Tuning a Helical Minibinder to 6-Carboxy-5,6,7,8-Tetrahydropterin Synthase

The starting design was an 88-residue minibinder that laid two helices across the strands and loops of bacterial 6-carboxy-5,6,7,8-tetrahydropterin synthase. All structures and binding effects here were computed, not measured.

Target: MYELRVRAWFSAAHNLRQYRGKCEALHGHNYRVEVAVRGKELGAGGMLMDFGDLKAILRDILGNFDHRYLNEVPPFDVQEPSCENIARWISEEVQKRLPPGLKVFEVTVWESEDTASSFLAEP

Starting design: GGKGREEELDEEEKELYERFLKINEVIERHLEEDLEEIRKRGDGEEAEEEIREKIKNYKEIFDLFFESYLEDLREILERKRRERRRRR

The predicted pose of the binder on its target:
């Protein structure tokens, strides 16, 4: 079993609608995202996939959120734009774009240097 | 097609600027709403301190997006400079 990891960043604003019984104040974050992808078999060049290709997939997904107010961007126009929900959504979107035989294992989203949430995709 | 690179770069700059303007509209709207809520509660020393804290917090949010915009703009302009030299 092999694993690849790549990172990318985006900046966005959000507020949680249901925080302690009320809307949270607006926050801005420089989000850091790390995606871990696993597979059993190596392909061309002894790679699971090209790091650049995986990073491009991630950047394309994050480009939908960059410099945006997440509360107005699907799916966060109806879901809470929490760190947990962001991580899960990224995991699902990356999985759709991966070559066959590769699976997302984990997506970690840091909303600050000290705080992060991870979505762990089950086998 | 041999379209000029200037046309493609102009669209990038315009899109970047429009994103910056849109996020600033969001920031301004939320600030106005928060200040209105503070004024509903009164106009004493507590209200004045709340207003100062809100302005400070919104300045930090604005600075985050302004610095991100400037960095992205710098990268676009450097690429355009390199491309012009390659054409010459």
């Amino acid at each position: 079993m092999y694993e690849l990891r790549v990172r990318a960043w985006f900046s966005a604003a959000h507020n949680l609608r249901q925080y302690r019984g009320k809307c949270e104040a607006l926050h801005g974050h420089n989000y850091r995202v790390e995606v871990a992808v696993r597979g059993k078999e190596l392909g061309a060049g002894g790679m699971l996939m090209d790091f650049g290709d995986l990073k491009a997939i991630l950047r394309d997904i994050l480009g939908n959120f960059d410099h945006r107010y997440l509360n107005e961007v699907p799916p966060f126009d109806v879901q809470e734009p929490s760190c947990e929900n962001i991580a899960r959504w990224i995991s699902e979107e990356v999985q759709k774009r991966l070559p066959p035989g590769l699976k997302v294992f984990e997506v970690t989203v840091w909303e600050s240097e000290d705080t992060a949430s991870s979505f762990l995709a089950e086998p | 097609g041999g379209k000029g690179r200037e046309e493609e770069l102009d669209e990038e700059e315009k899109e970047l600027y429009e994103r910056f303007l849109k996020i600033n509209e969001v920031i301004e709207r939320h600030l106005e709403e928060d200040l209105e809520e503070i004024r509903k509660r009164g106009d004493g020393e507590e209200a004045e301190e709340e207003i100062r804290e809100k302005i400070k917090n919104y300045k930090e949010i604005f600075d985050l997006f302004f610095e991100s915009y400037l960095e992205d703009l710098r990268e676009i302009l450097e690429r355009k400079r390199r491309e012009r030299r390659r054409r010459r």

On the binder's first helix, I23, V26 and H30 gathered around target Y69, flanked by R19 near target D66 and R29 paired with target E72. On the second, Y58 and I61 covered target L26, while L64 and F65 rested on the strands. Each mutant was made from the best design so far, the current lead, and compared with it. Mutations always refer to the binder.

1. The first mutant combined R19→Q, V26→L, I27→V and I61→V. R19 had hydrogen-bonded to the backbone of target D66, V26 had touched target Y69, and both isoleucines lay by target L26. Predicted affinity was lower, and the start remained the lead. No reliable pose emerged, though shortening both isoleucines may have loosened the packing.

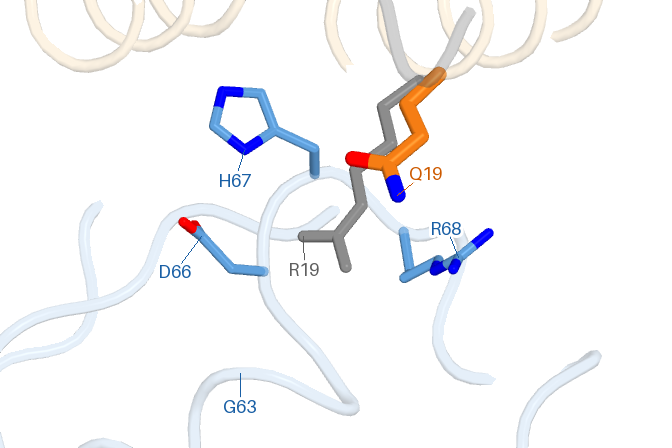
R19→Q near target G63 and D66–R68, with the old side chain gray, the new one orange and target residues blue. Dashes in these pictures mark polar contacts in a single prediction; the text counts only contacts that most of the models share.

2. R19→Q returned with V26→E, I27→L and L64→G, the last replacing a leucine that covered target G28–N30. The set was computed to be strongly unfavorable, and its placement was uncertain. Glycine offers no side chain for packing and tends to weaken helices, a plausible cost.

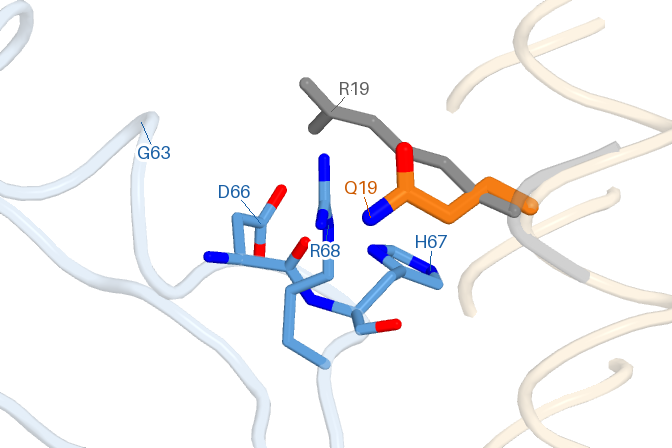
R19→Q near target G63 and D66–R68, overlaid on the earlier pose.

3. V26→I, L64→F and S68→A altered contacts with target Y69, G28–N30 and H67, respectively, while R81→E lay off the interface. This mutant came out far behind in the prediction, with no dependable binding mode. Alanine cannot make the serine's hydrogen bond to target H67, which may have mattered.

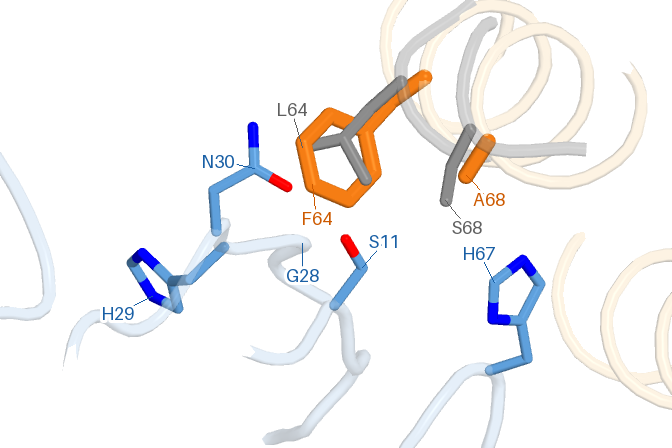
L64→F and S68→A near target S11, G28–N30 and H67.

4. Next came D34→E, I61→L and D72→S. D34 had no steady partner, I61 touched target L26 and H27, and D72 sat near the like charge of target D66. Predicted affinity was higher, and all three were carried forward. L61 kept the same partners, R19 gained a salt bridge to target D66, and F20 and S68 reached target H67 and W9, respectively. Relief of charge repulsion was a likely contributor.

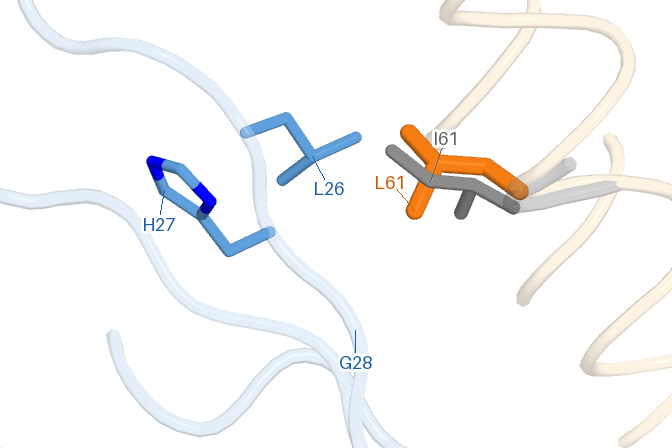
I61→L beside target L26–G28.

5. I27→R and L61→F replaced aliphatic residues resting on target L26, accompanied by the noncontacting E37→D. The combination was predicted to diminish binding sharply. Without a trustworthy pose, one could only suspect that charge or bulk disturbed this nonpolar patch.

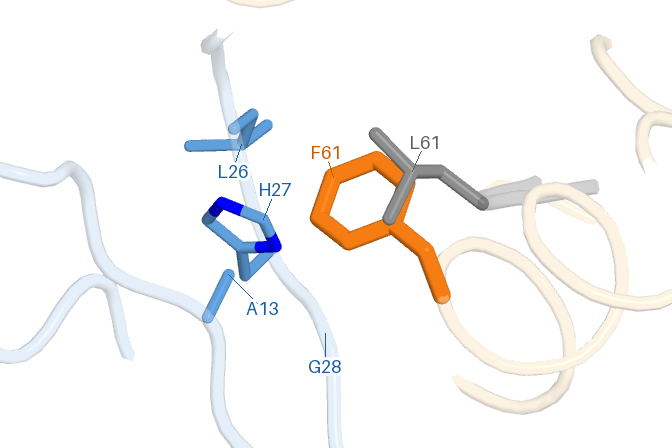
L61→F near target A13 and L26–G28.

6. This mutant carried L16→I, I27→F, L64→Q and E75→D. L16 had grazed target D66 and H67, I27 touched target L26, L64 covered target G28 and H29, and E75 hydrogen-bonded to target W9. It came out behind in the prediction. Q64 hydrogen-bonded to target N30 and the G28 backbone, and F27 reached target A13, but R19, H30 and D75 lost hydrogen bonds and Y58 left target L26. The gains apparently did not repay those losses.

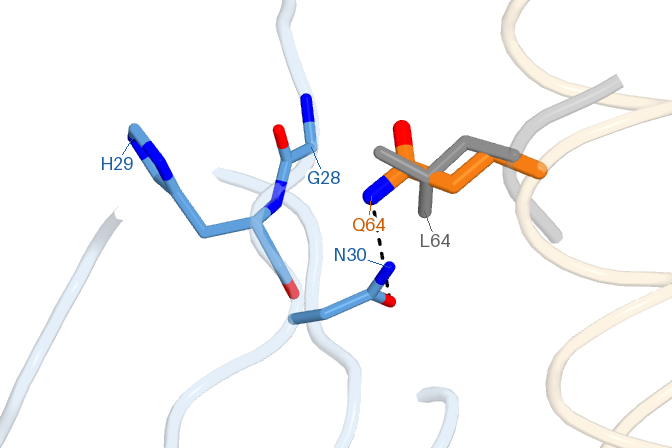
L64→Q against target G28–N30.

7. I23→L and L64→F changed residues lying on target H67–Y69 and G28–H29, respectively, while K3→R and E49→R lay away from the target. The set was predicted to boost binding and became the current lead. L23 kept its partners, F64 extended to target N30, and F65 gained target G28, although Y58 slipped off target L26. A flat ring may suit the surface over a glycine, but mutant 3 showed that F64 was no guarantee.

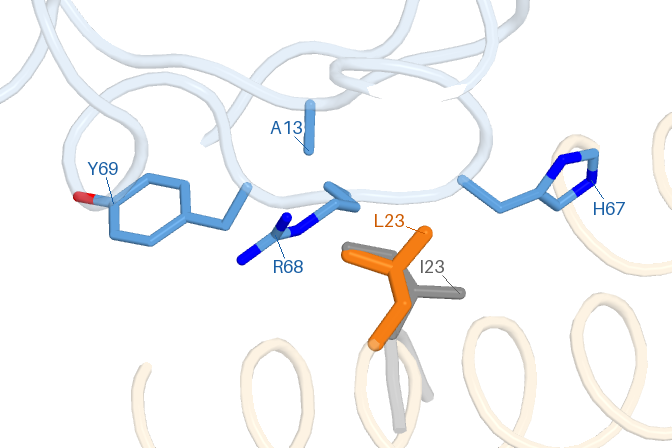
I23→L near target A13 and H67–Y69.

8. K54→V, F64→L, Y69→T and S72→H followed. K54 had brushed target A25, F64 covered target G28–N30, binder Y69 made a backbone hydrogen bond with target H67, and S72 skimmed target W9, D66 and H67. The result was computed to be unfavorable. L64 retained the ring's partners, T69 bonded to target H67, and H72 met target W9 and D66. However, R19 lost its salt bridge and S68 its bond to target N30. Mutant 9 shared those losses, so they were probably not the whole explanation.

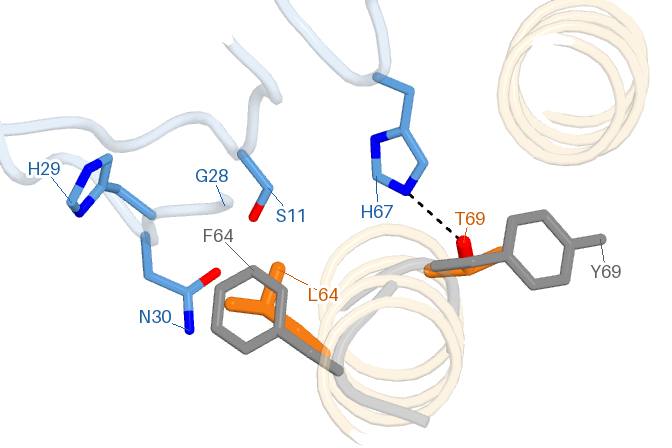
F64→L and Y69→T near target S11, G28–N30 and H67.

9. E11→R, K22→H and I55→R changed positions without steady contacts, and Y69→V changed the residue bonded through the backbone to target H67. This mutant came out ahead in the prediction and took over as lead. H22 hydrogen-bonded to target E72, V69 and R19 leaned on target H67, and Y58 regained target L26. R19 traded its salt bridge for a bond to the backbone of target G63. The added contacts plausibly outweighed the losses, which included I27's packing and S68's bond to target N30.

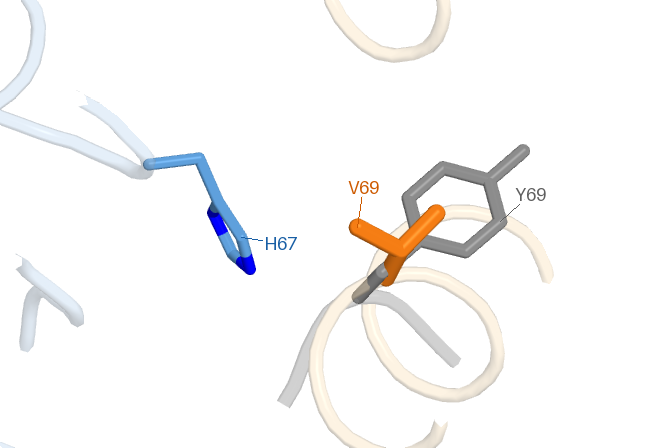
Y69→V beside target H67.

10. L16→Y, R29→L and F64→W altered packing on target H67, the salt bridge to target E72 and the cover over target G28–N30. Predicted affinity fell. Y16 added a hydrogen bond to target D66 and W64 kept the same partners, but L29 made no steady contact and F65 lost target G28. The missing ion pair or crowding by tryptophan could have been responsible.

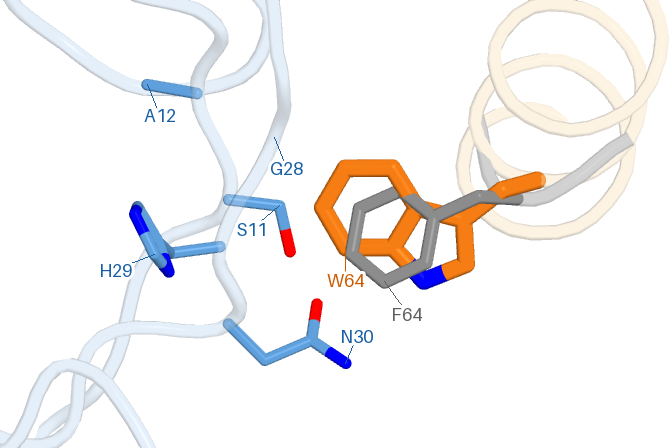
F64→W near target S11, A12 and G28–N30.

11. V26→W, R29→K, F64→L and S72→D changed residues at target Y69, E72, G28–N30 and the edge of H67, respectively. Together they were computed to be highly unfavorable, and docking was unresolved. Tryptophan may have overfilled valine's space, and D72 may have revived the repulsion with target D66.

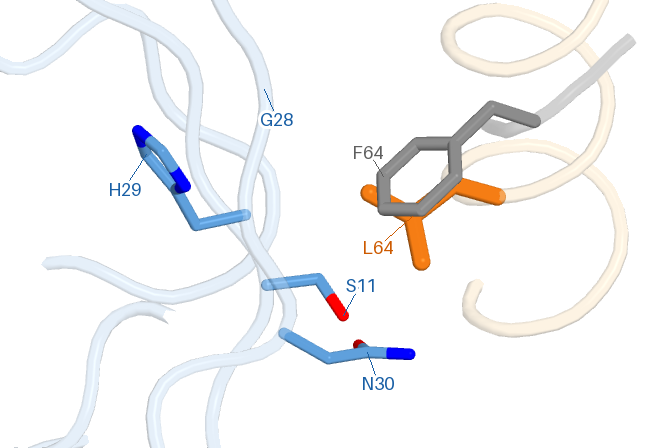
F64→L near target S11 and G28–N30.

12. L16→R, L61→F, F64→L and S68→D were combined. L16 had touched target H67, L61 and F64 spanned target L26–N30, and S68 hydrogen-bonded to target S11 and H67. Predicted affinity was much lower. F61 reached target G28, but L64 lost steady contact, R16 only grazed target H67, and D68 bonded to target S11 alone. A weakened hold on both the strands and target H67 was the likely cost.

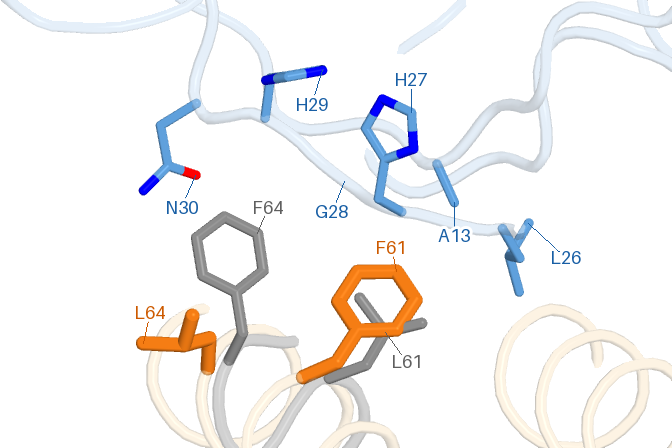
L61→F and F64→L near target A13 and L26–N30.

13. H22→R, L23→W, Y58→W and F64→G replaced the partners of target E72, H67–Y69, L26 and G28–N30, respectively. In the prediction this mutant fell far behind, with no credible pose. Tryptophan may have crowded the target loop while glycine left the strand uncovered.

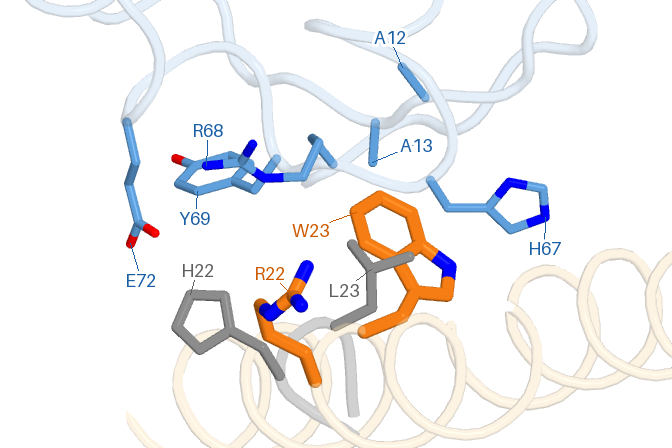
L23→W and H22→R near target A12, A13, H67–Y69 and E72.

14. L16→F, R19→E, L23→I and H30→F all affected residues along the target's D66–Y69 loop, where R19 and H30 made hydrogen bonds. They were predicted to diminish binding greatly. E19 formed a salt bridge with target R68 but lost the backbone bonds, I23 retained only target Y69, and F16 scarcely reached target H67. F30 added target N15 but could not hydrogen-bond to target Y69. Better charge matching apparently could not replace the original fit.

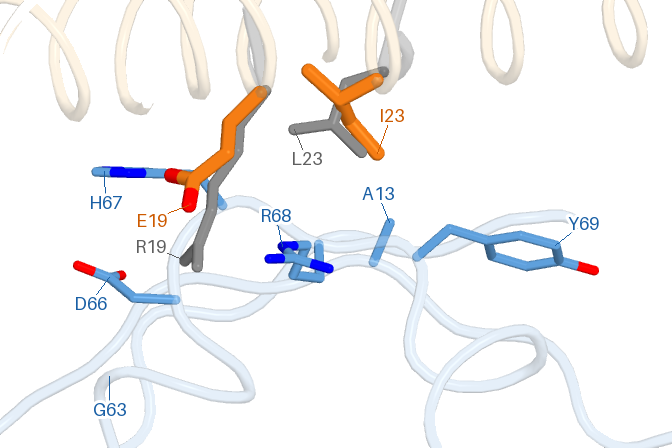
R19→E and L23→I near target A13, G63 and D66–Y69.

15. G2→L, L21→K and N57→E involved residues with no steady target contact. Predicted affinity was essentially unchanged, and the current lead stayed. Only E57 approached the target, brushing A25, consistent with these positions being peripheral.

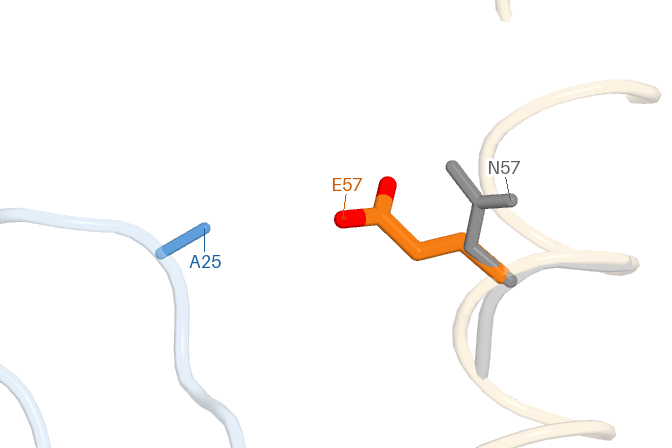
N57→E beside target A25.

16. H22→R, L23→Y, H30→M and E34→V changed residues bonded to target E72, lying on target H67–Y69, bonded to target Y69 and grazing target A25, respectively. The mutant was computed to be very unfavorable and could not be placed reliably. Extra bulk at 23 and loss of the H30 hydrogen bond were possible causes.

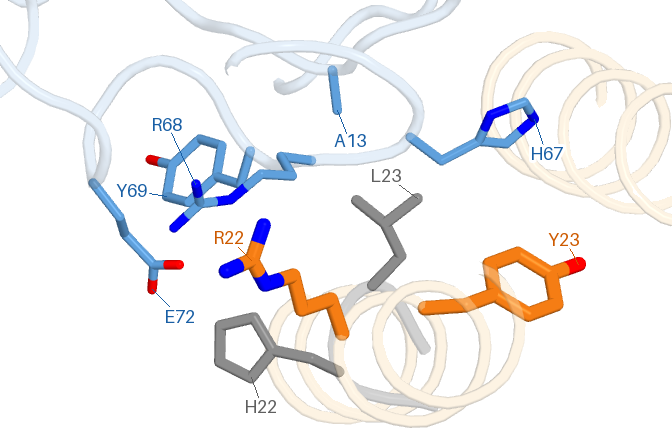
L23→Y and H22→R near target A13, H67–Y69 and E72, overlaid on the earlier pose.

17. V26→Y and H30→T altered the pair on target Y69, while L61→M and F64→H altered the pair spanning target L26–N30. Predicted affinity dropped steeply, and the pose was indeterminate. Reshaping both patches at once may have left neither as an anchor.

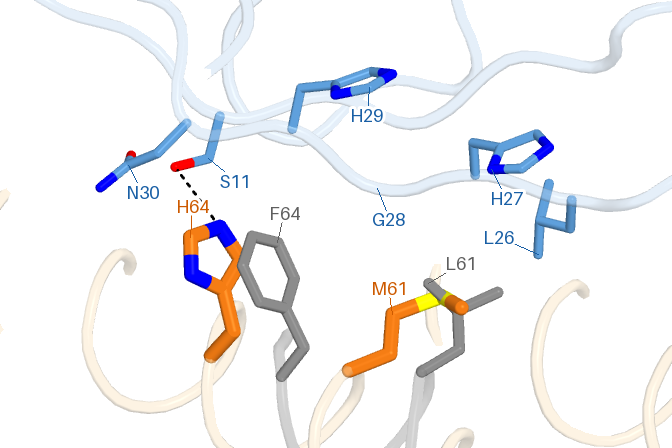
F64→H and L61→M near target S11 and L26–N30.

18. R19→K and H30→R replaced hydrogen-bond partners of the target backbone and target Y69. F65→P and V69→A replaced residues on target S11–A13 and H67, respectively. The prediction put this mutant far behind, without a convincing complex. Proline probably disrupted the second helix as well as removing a ring.

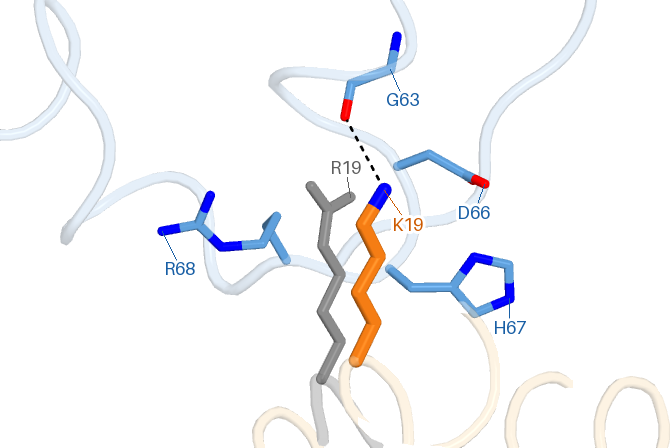
R19→K near target G63 and D66–R68.

19. R19→Y and L23→H changed residues along target D66–Y69, E34→M one grazing target A25, and F65→L the ring on target S11–A13 and G28. The set was predicted to diminish binding severely, and its orientation remained uncertain. Losing arginine's hydrogen bonds and nonpolar packing together was a plausible reason.

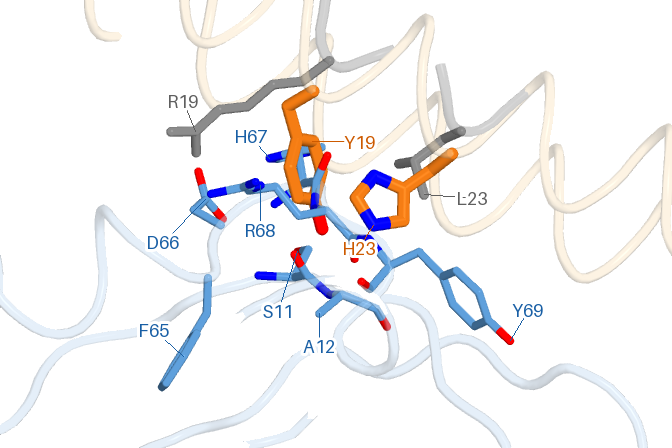
R19→Y and L23→H near target S11, A12 and F65–Y69, overlaid on the earlier pose.

Mutant 9, which also carried the mutations of mutants 4 and 7, was the best overall. Its interface was confidently modelled, and it came out far ahead of the start in the prediction.

Final design: GGRGREEELDREEKELYERFLHLNEVIERHLEEELEEIRKRGDGEEAEREIREKRKNYKELFDFFFESVLESLREILERKRRERRRRR

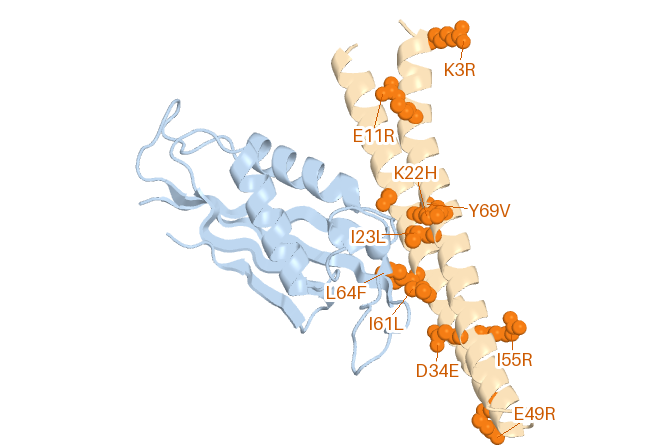
The final complex, with the target pale blue, the binder pale orange and side chains that differ from the start as orange spheres.

Because mutations came in groups, individual preferences remain inferences. On the first helix, the predictions favor compact aliphatic side chains, L16, L23 and V26, against target H67–Y69. They favor hydrogen-bonding partners around these: R19 for the backbone of target G63 and D66, H30 for target Y69, and H22 and R29 for target E72.

On the second helix, they favor Y58 and L61 over target L26, phenylalanines at 64 and 65 across the strands, a small hydroxyl at 68 for target S11 and H67, and V69 against target H67. They argue against an acid at 72 near target D66, bulky rings at 23, 26 or 61, and glycine or proline at the helix's central contacts.